The target was transposase IS3/IS911 from an unclassified member of the Holosporaceae, possibly a single domain of it.

Target sequence: MTKSNIKKKPHTAAYKFKVALAALKGDKTISQLCQEYAVVSSQIYKWKAALLEHGSEVFKNACTTQDPNKEIEALHATIGRLKVENDFLSKVLGK

Starting antibody Fv, with each chain numbered sequentially: VH: QVQLQESGPGLVAPSQSLSITCTVSGFSLTFFAVNWVRQPPGKGLEWLGMIRTSGSPAYNSALKSRLSISKDNSKSQVFLKMNSLHTDDTARYYCARIDYLAFAYWGQGTTVTVSS VL: DIVLTQSPASLSASVGETVTITCRASGNVNKILAWYQQKQGKSPQLLVYYADKLLDGVPSRFSGSGSGTQYSLKINSLQPDDFGSYYCQHHWDLPPTFGGGTKLEIK

Structure prediction before any mutation:
């Protein structure tokens, strides 16, 4: 049973990212984005603001532990995230 | 840094066509839509249309029959064409880009006078 | 189309006064409303977005408020540099539309 009469699932990080990117492009109105993604304008504003404020953090060095195995795992995760963001940034910067 | 700059003919005769070029820098037309806005002398602002990242345009319905918006991504240029000009089309023409859910970046505008 | 009715159309005020400009929308714009300042002969400059968020670098004496169909721009302690025209604008639906403008003249 859901907690309320609302039948929406939680928004994943990937979903929030997709919505924020769509808002950045400017191709669609905010009302169109709300309808397409089943979200409200305050969510679009919040997610876009978060992307613009914190998006550069994906380029920070993730290796801060003394445990070599944890360090290796963190590097692999960081490499995966950087690959996704690099592909996005290359597209945005016209590459 | 994001910049937009309009270039147009200045003076055009009635019934002729207007062509304006918006040259952009600091961002890619493949990722950001561009909008056109005009302002008659001493009057308010009117949205004319936009070109989406896909190349699909949208137009102000009152002007749609006379407007054409296109772009060349490789040249970083957006084009506005308006046919069948009237003296009422005398205005300063701007291109603009969204940020912050609002038009955050504007060109300096180019003035077009429609007069015989 | 959503029509934005801006008032007053013109306004004269002295330095140091507080002024309020209103923008009424014919339909709900869900805070997707911006305010612009335009100096004579210049491009519009964004002041406020999302109804009440001030763009970086805009003096804190400017503030926006509102929701639904009713919005306002307030300028506290008016300065000579605040002379010009002010426009509200929504981007909730196509077409985006602008208010008719408010010309602010400083005495």
């Amino acid at each position: 049973m859901t907690k309320s009469n609302i039948k929406k699932k939680p928004h994943t990080a990937a979903y929030k990212f997709k919505v924020a990117l769509a808002a950045l492009k400017g191709d669609k109105t905010i009302s169109q984005l709300c309808q397409e993604y089943a979200v409200v304008s305050s969510q679009i504003y919040k997610w876009k603001a978060a992307l613009l404020e914190h998006g550069s953090e994906v380029f920070k060095n993730a290796c801060t532990t003394q445990d070599p195995n944890k360090e290796i795992e963190a590097l692999h995760a960081t490499i995966g995230r950087l690959k996704v963001e690099n592909d996005f940034l290359s597209k945005v910067l016209g590459k | 840094q994001v910049q937009l700059q309009e270039s147009g003919p200045g003076l055009v005769a009635p019934s002729q066509s207007l062509s304006i070029t918006c040259t952009v820098s600091g961002f890619s037309l493949t990722f950001f839509a561009v909008n056109w806005v005009r302002q008659p002398p001493g009057k308010g602002l009117e949205w004319l249309g936009m070109i989406r990242t896909s190349g699909s345009p949208a137009y102000n319905s009152a002007l749609k029959s006379r407007l054409s918006i296109s772009k060349d991504n490789s040249k970083s240029q957006v084009f506005l064409k308006m046919n069948s000009l009237h003296t009422d089309d005398t205005a300063r023409y701007y291109c603009a880009r969204i940020d912050y859910l609002a038009f955050a970046y504007w060109g300096q505008g180019t003035t077009v006078t429609v007069s015989s | 189309d959503i029509v934005l009715t801006q008032s007053p159309a013109s306004l004269s005020a002295s330095v140091g006064e507080t002024v309020t400009i209103t923008c009424r929308a014919s339909g709900n714009v869900n805070k997707i409303l911006a305010w612009y300042q335009q100096k004579q002969g210049k491009s519009p400059q964004l002041l406020v977005y999302y109804a009440d968020k001030l763009l970086d670098g805009v003096p804190s004496r400017f503030s926006g408020s509102g929701s639904g169909t009713q919005y306002s721009l307030k300028i506290n302690s008016l300065q000579p540099d605040d002379f010009g025209s002010y426009y509200c604008q929504h981007h909730w639906d196509l077409p985006p539309t602008f208010g008719g403008g408010t010309k602010l003249e400083i005495k």

All the structures and binding effects described here were computed predictions, not laboratory measurements.

The first mutant carried light H91D, in CDR-L3, and it ranked higher than the starting design. Histidine had only grazed target T29 and I30, and aspartate did the same. The new contacts appeared on the other chain, where heavy F31 settled against target L21 and heavy T53 against target K25. A smaller side chain may have let the antibody seat itself a little differently, though the contacts at the edited position did not explain the gain. This mutant became the incumbent, the best design so far and the base for further edits.

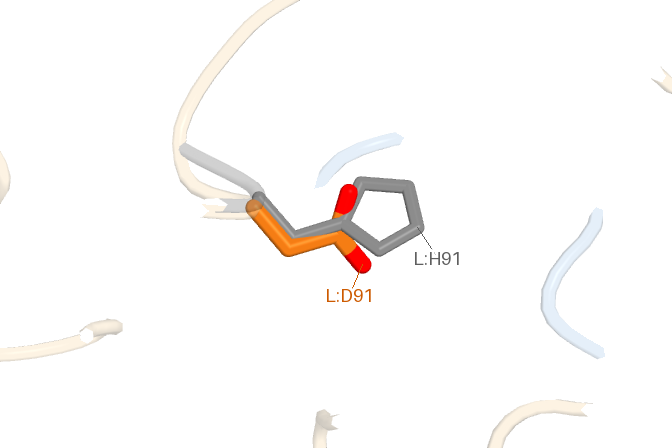
Light H91D, with the old side chain in gray and the new one in orange; target residues, blue in close-ups, are too far away to be drawn here. The close-ups each come from a single predicted structure, whose polar contacts are dashed; the text goes by what most predictions agree on, which may be fewer bonds.

Light Y50S, in CDR-L2, ranked far lower than the incumbent. The tyrosine had rested against target Y45, and with serine in its place the complex could not be modelled with confidence. Two aromatic rings can bury a broad surface between them, and serine was probably too small to cover that patch of the target helix.

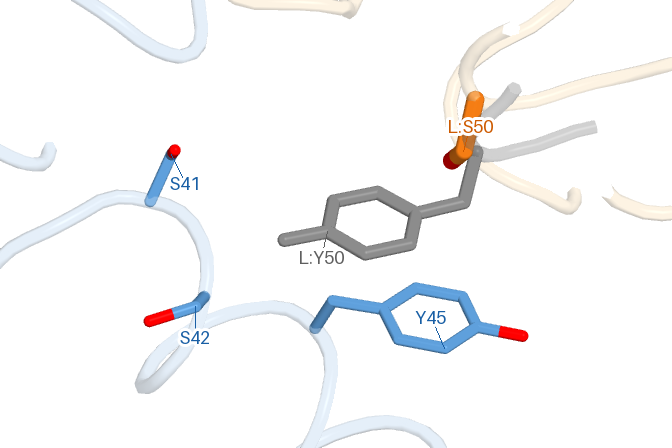
Light Y50S beside target S41, S42 and Y45.

Combining heavy A33D in CDR-H1 with light W92Y in CDR-L3 gave a mutant that ranked much lower. Heavy A33 had lain against target G26 and shared a main-chain hydrogen bond with target K25. Light W92 had covered target I30, S31 and C34 while its backbone bonded to S31. No reliable placement emerged for the mutant. Aspartate could have crowded a close backbone approach, and tyrosine offered less surface than tryptophan, but this pair alone could not separate those effects.

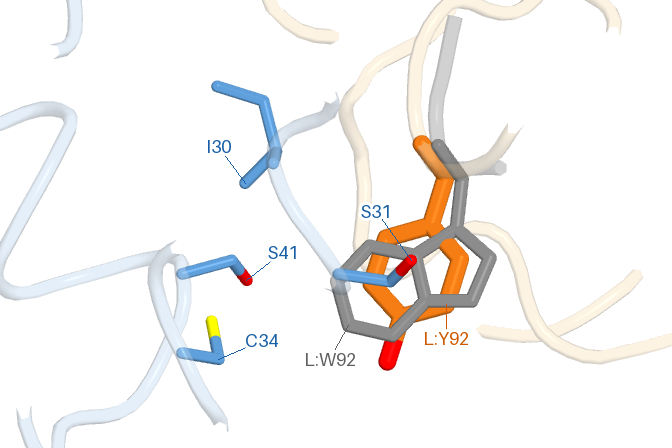
Light W92Y with target I30, S31, C34 and S41, the mutant overlaid on the earlier design's pose.

With heavy F31L, in CDR-H1, the design also ranked far lower. The phenylalanine had leaned on target L21, whereas the leucine version had no dependable predicted binding mode. Since leucine is hydrophobic too, a greasy side chain was apparently not enough, and the reach or flat face of the ring may have mattered.

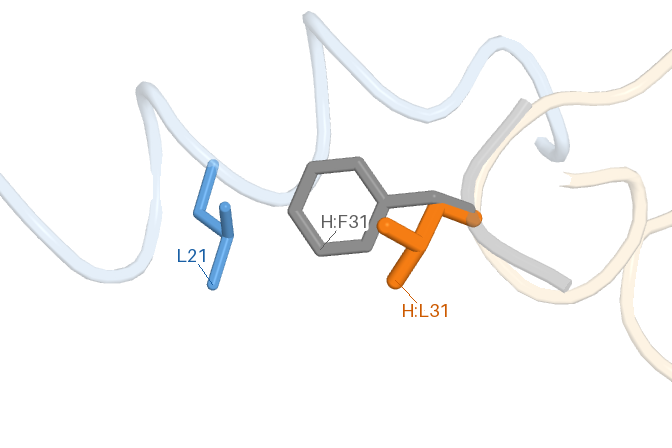
Heavy F31L near target L21, with the mutant superimposed on the earlier design's pose.

Heavy T53S, in CDR-H2, ranked higher and joined light H91D in the incumbent. Threonine had pressed against target K25 and D27, hydrogen bonding to D27 through both its backbone and its side chain. Serine gave up the packing but kept those bonds, and heavy F31 extended its contact to target L24. The hydroxyl thus seemed to be the useful part against this acidic loop residue, and removing the methyl group may have eased the fit nearby.

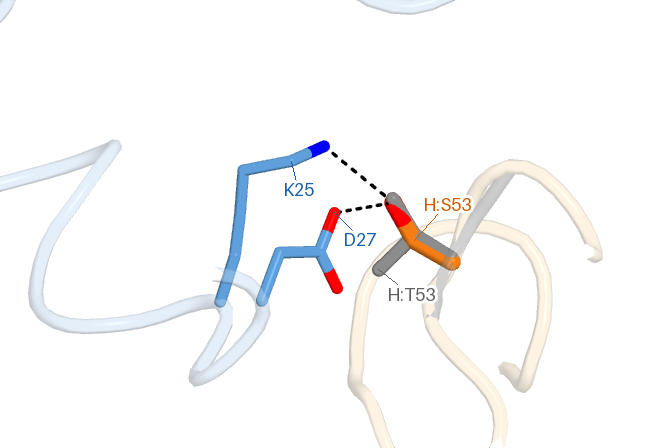
Heavy T53S with target K25 and D27, the old binder overlaid on the new pose.

Tried on its own, light W92Y ranked lower than the incumbent. Tyrosine preserved the backbone hydrogen bonds to target S31 and still lay against I30 and S31, but it lost target C34. The larger ring system of tryptophan appeared to span this stretch of helix better. The drop was milder than for the earlier pair, which suggested that heavy A33D had added to the damage there, although the incumbent had changed in between.

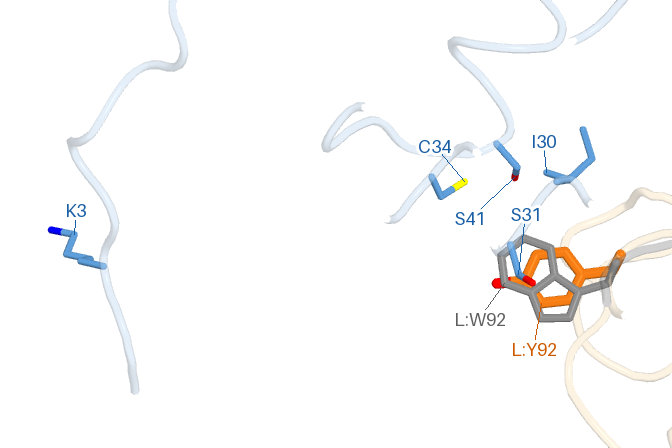
Light W92Y among target K3, I30, S31, C34 and S41.

Heavy Y100H, in CDR-H3, left the ranking about where it was and was not kept. Tyrosine had only brushed target K48, and histidine brushed target K48 and L52. Neither ring was closely engaged, which was consistent with a position at the fringe of the interface.

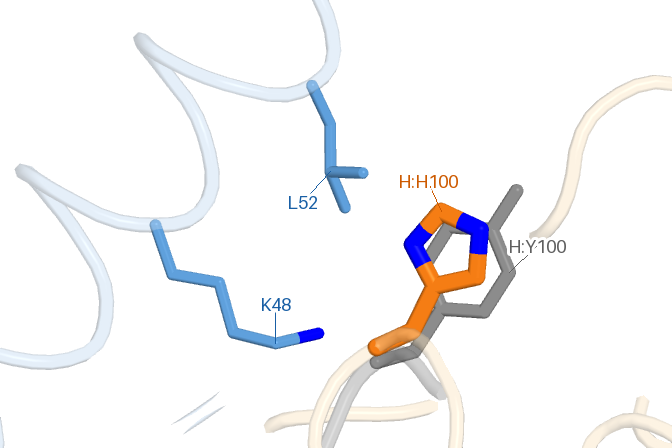
Heavy Y100H alongside target K48 and L52.

The next mutant paired light Y50V with light D91Y, and it ranked far lower. Valine still touched target Y45, while the new tyrosine at light 91 hydrogen bonded to the backbone of target G26 and lay against target K28 and T29. Elsewhere, heavy L101 regained a contact with target I30 that had lapsed since the starting design, and the backbone of light N30 lost its hydrogen bond to target S41. Added contacts were therefore no guarantee of a better design. Valine may have been a poor substitute for a ring, or the bulk at light 91 may have disturbed the fit, but neither edit could be blamed individually.

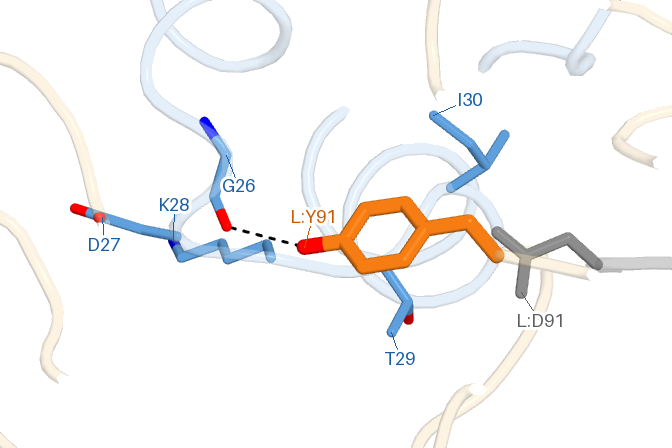
Light D91Y with target G26, D27, K28, T29 and I30.

Light Y50H ranked lower, so tyrosine stayed. Histidine maintained the contact with target Y45, yet once again light N30 lost its backbone bond to target S41 as heavy L101 picked up target I30. Histidine cost less than serine had, suggesting that a smaller ring could do part of the job. Simply touching target Y45 did not appear sufficient, and the size and shape of the partner probably counted.

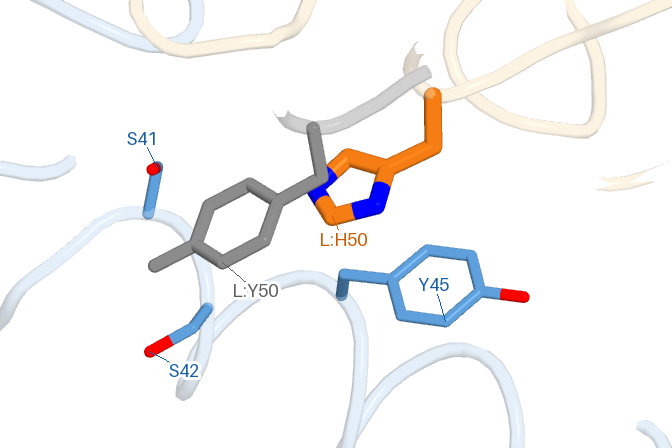
Light Y50H next to target S41, S42 and Y45.

A far lower rank followed the edit heavy I98K, in CDR-H3. Isoleucine had made only glancing contact with target G26, and the lysine mutant could not be placed on the target with any certainty. So faint a contact did not explain so large a drop. One possibility was that isoleucine supported the antibody's own loop, in a spot ill suited to a long, charged side chain.

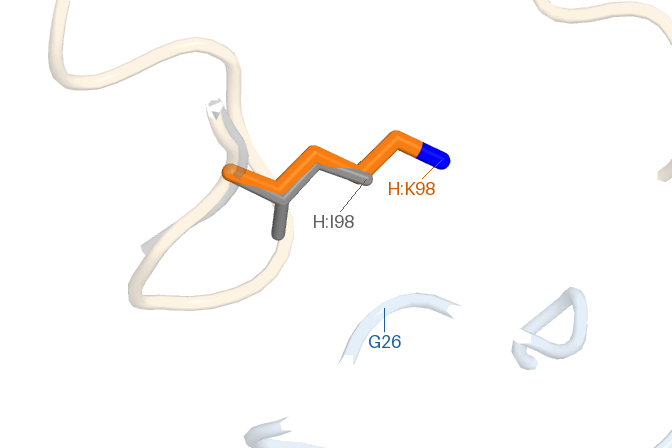
Heavy I98K near target G26, with the mutant set onto the earlier design's pose.

Light N30D in CDR-L1 and light D93S in CDR-L3 together ranked higher, and both passed into the incumbent. At light 30, aspartate retained the backbone hydrogen bond to target S41 and added one from its side chain. At light 93, serine merely skimmed target T29 and S31, as aspartate had in the previous incumbent. Heavy L101 also recovered its contact with target I30. A carboxylate is a good acceptor for a serine hydroxyl, making the new bond a plausible contributor, but neither edit was tested alone and the credit belonged to the pair.

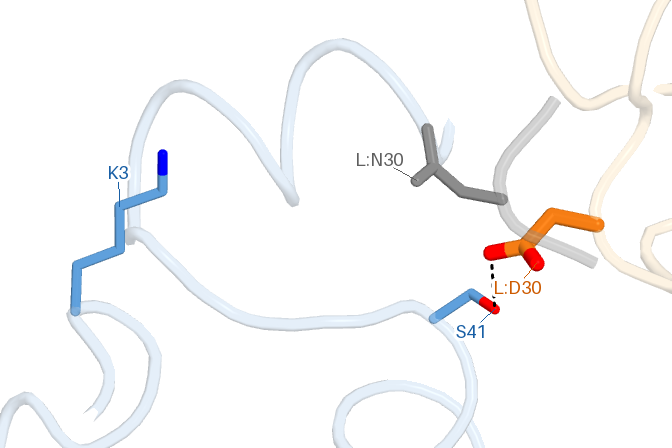
Light N30D with target K3 and S41.

Heavy L101I, in CDR-H3, ranked about level with the new incumbent and was not adopted. Like leucine, isoleucine nestled against target I30, Y45 and K48. Light Y49 gained a contact with target Y45, while heavy D99 lost its salt bridge to target K48. Those changes may have offset each other, and the site seemed to accept either branching pattern in a hydrophobic side chain of this size.

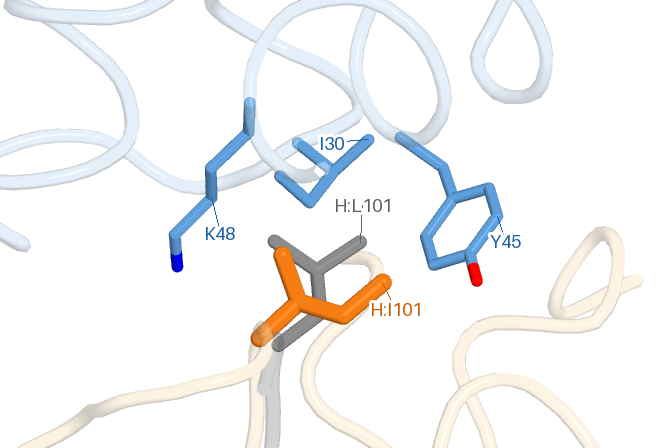
Heavy L101I amid target I30, Y45 and K48.

When heavy L101Y was combined with light W92Y, the mutant ranked lower. The tyrosine at heavy 101 kept target I30 but exchanged Y45 and K48 for target A23, L33 and I44. The tyrosine at light 92 again missed target C34 and also lost a backbone hydrogen bond to target T29, and the backbone of light D30 no longer bonded to target S41. Because light W92Y had already lowered the rank by itself, the effect of the larger residue at heavy 101 remained uncertain.

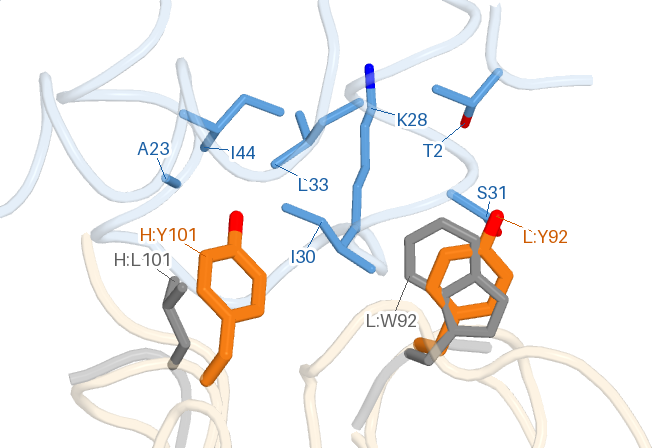
Light W92Y and heavy L101Y with target residues including A23, I30, S31, L33 and I44.

The mutant bearing heavy F31Q and heavy L101V ranked lower as well. By this point heavy F31 covered target L21, L24 and K25, whereas glutamine scarcely reached K25. Valine at heavy 101 held on to target I30 but let go of Y45 and K48. The antibody shifted on the target, losing both the salt bridge from heavy D99 to target K48 and the backbone bond from light D30 to target S41. Each edit removed hydrophobic surface, which likely loosened the modelled fit, though their shares could not be told apart.

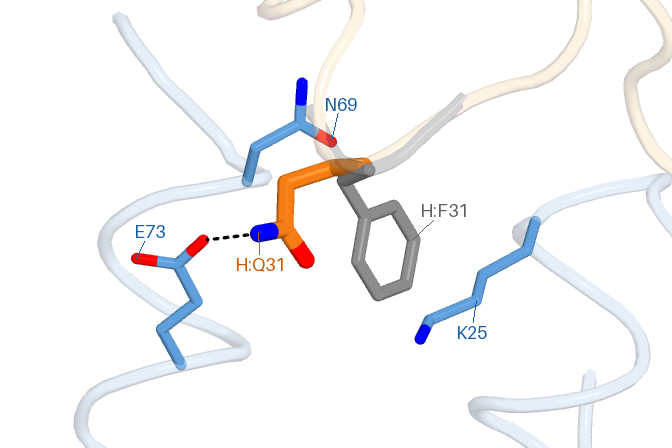
Heavy F31Q with target K25, N69 and E73, the old binder superimposed on the new pose.

Heavy D99E, in CDR-H3, made little difference to the rank, and the incumbent stood. Aspartate had formed a salt bridge with target K48, while the longer glutamate only grazed target K48 and L52. As with heavy L101I, the bridge disappeared at no clear cost, so it was probably not a major anchor.

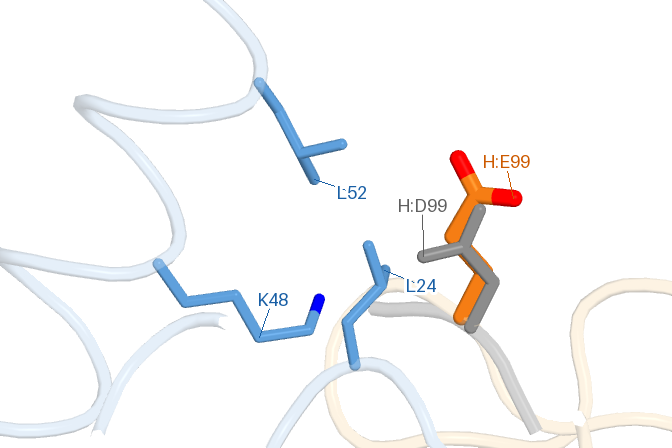
Heavy D99E beside target L24, K48 and L52.

The best design overall carried heavy T53S together with light N30D, H91D and D93S. It ranked far higher than the starting antibody, and its interface was predicted with moderate confidence.

Final design: VH: QVQLQESGPGLVAPSQSLSITCTVSGFSLTFFAVNWVRQPPGKGLEWLGMIRSSGSPAYNSALKSRLSISKDNSKSQVFLKMNSLHTDDTARYYCARIDYLAFAYWGQGTTVTVSS VL: DIVLTQSPASLSASVGETVTITCRASGNVDKILAWYQQKQGKSPQLLVYYADKLLDGVPSRFSGSGSGTQYSLKINSLQPDDFGSYYCQHDWSLPPTFGGGTKLEIK

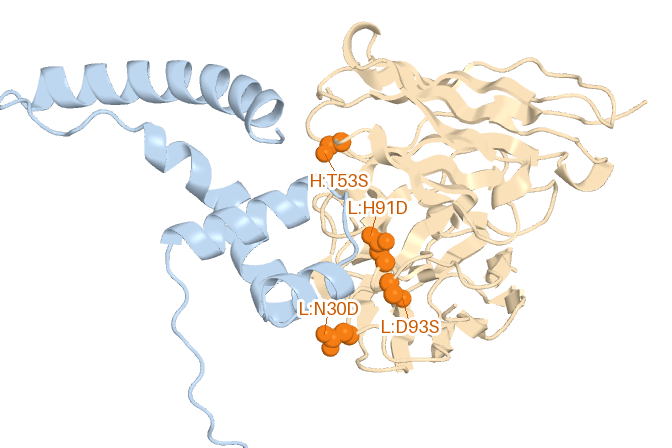
The whole final complex, with the target in pale blue, the binder in pale orange and the side chains that differ from the start as orange spheres.

Against this target, the predictions favored large aromatic side chains over the helical patches: heavy F31 on target L21, L24 and K25, light Y50 on target Y45, and light W92 on target I30, S31 and C34. Every mutant that replaced one of these ranked lower, even when the edit looked conservative. Heavy 101 suited a medium aliphatic residue, leucine or isoleucine, that could reach target I30, Y45 and K48 together. Supporting contacts came from heavy F32 on target L24 and from light I32, K53 and L94 on target I30, Y45 and T29, respectively, though none of these was varied.

Along the target loop around G26 and D27, the models favored a close approach with small residues. Heavy A33 supplied a backbone bond to the adjoining target K25, and serine at heavy 53 hydrogen bonded to target D27, which heavy M50 and R52 also contacted. On the light chain, the preferred combination was aspartate at 91, serine at 93 and an aspartate at 30 that bonded to target S41. Heavy 99 and 100 each tolerated the similar residue tried there. The predictions argued against shrinking the aromatic anchors or putting lysine at heavy 98 and, less certainly because the evidence came from paired edits, against aspartate at heavy 33 or a bulky tyrosine at light 91.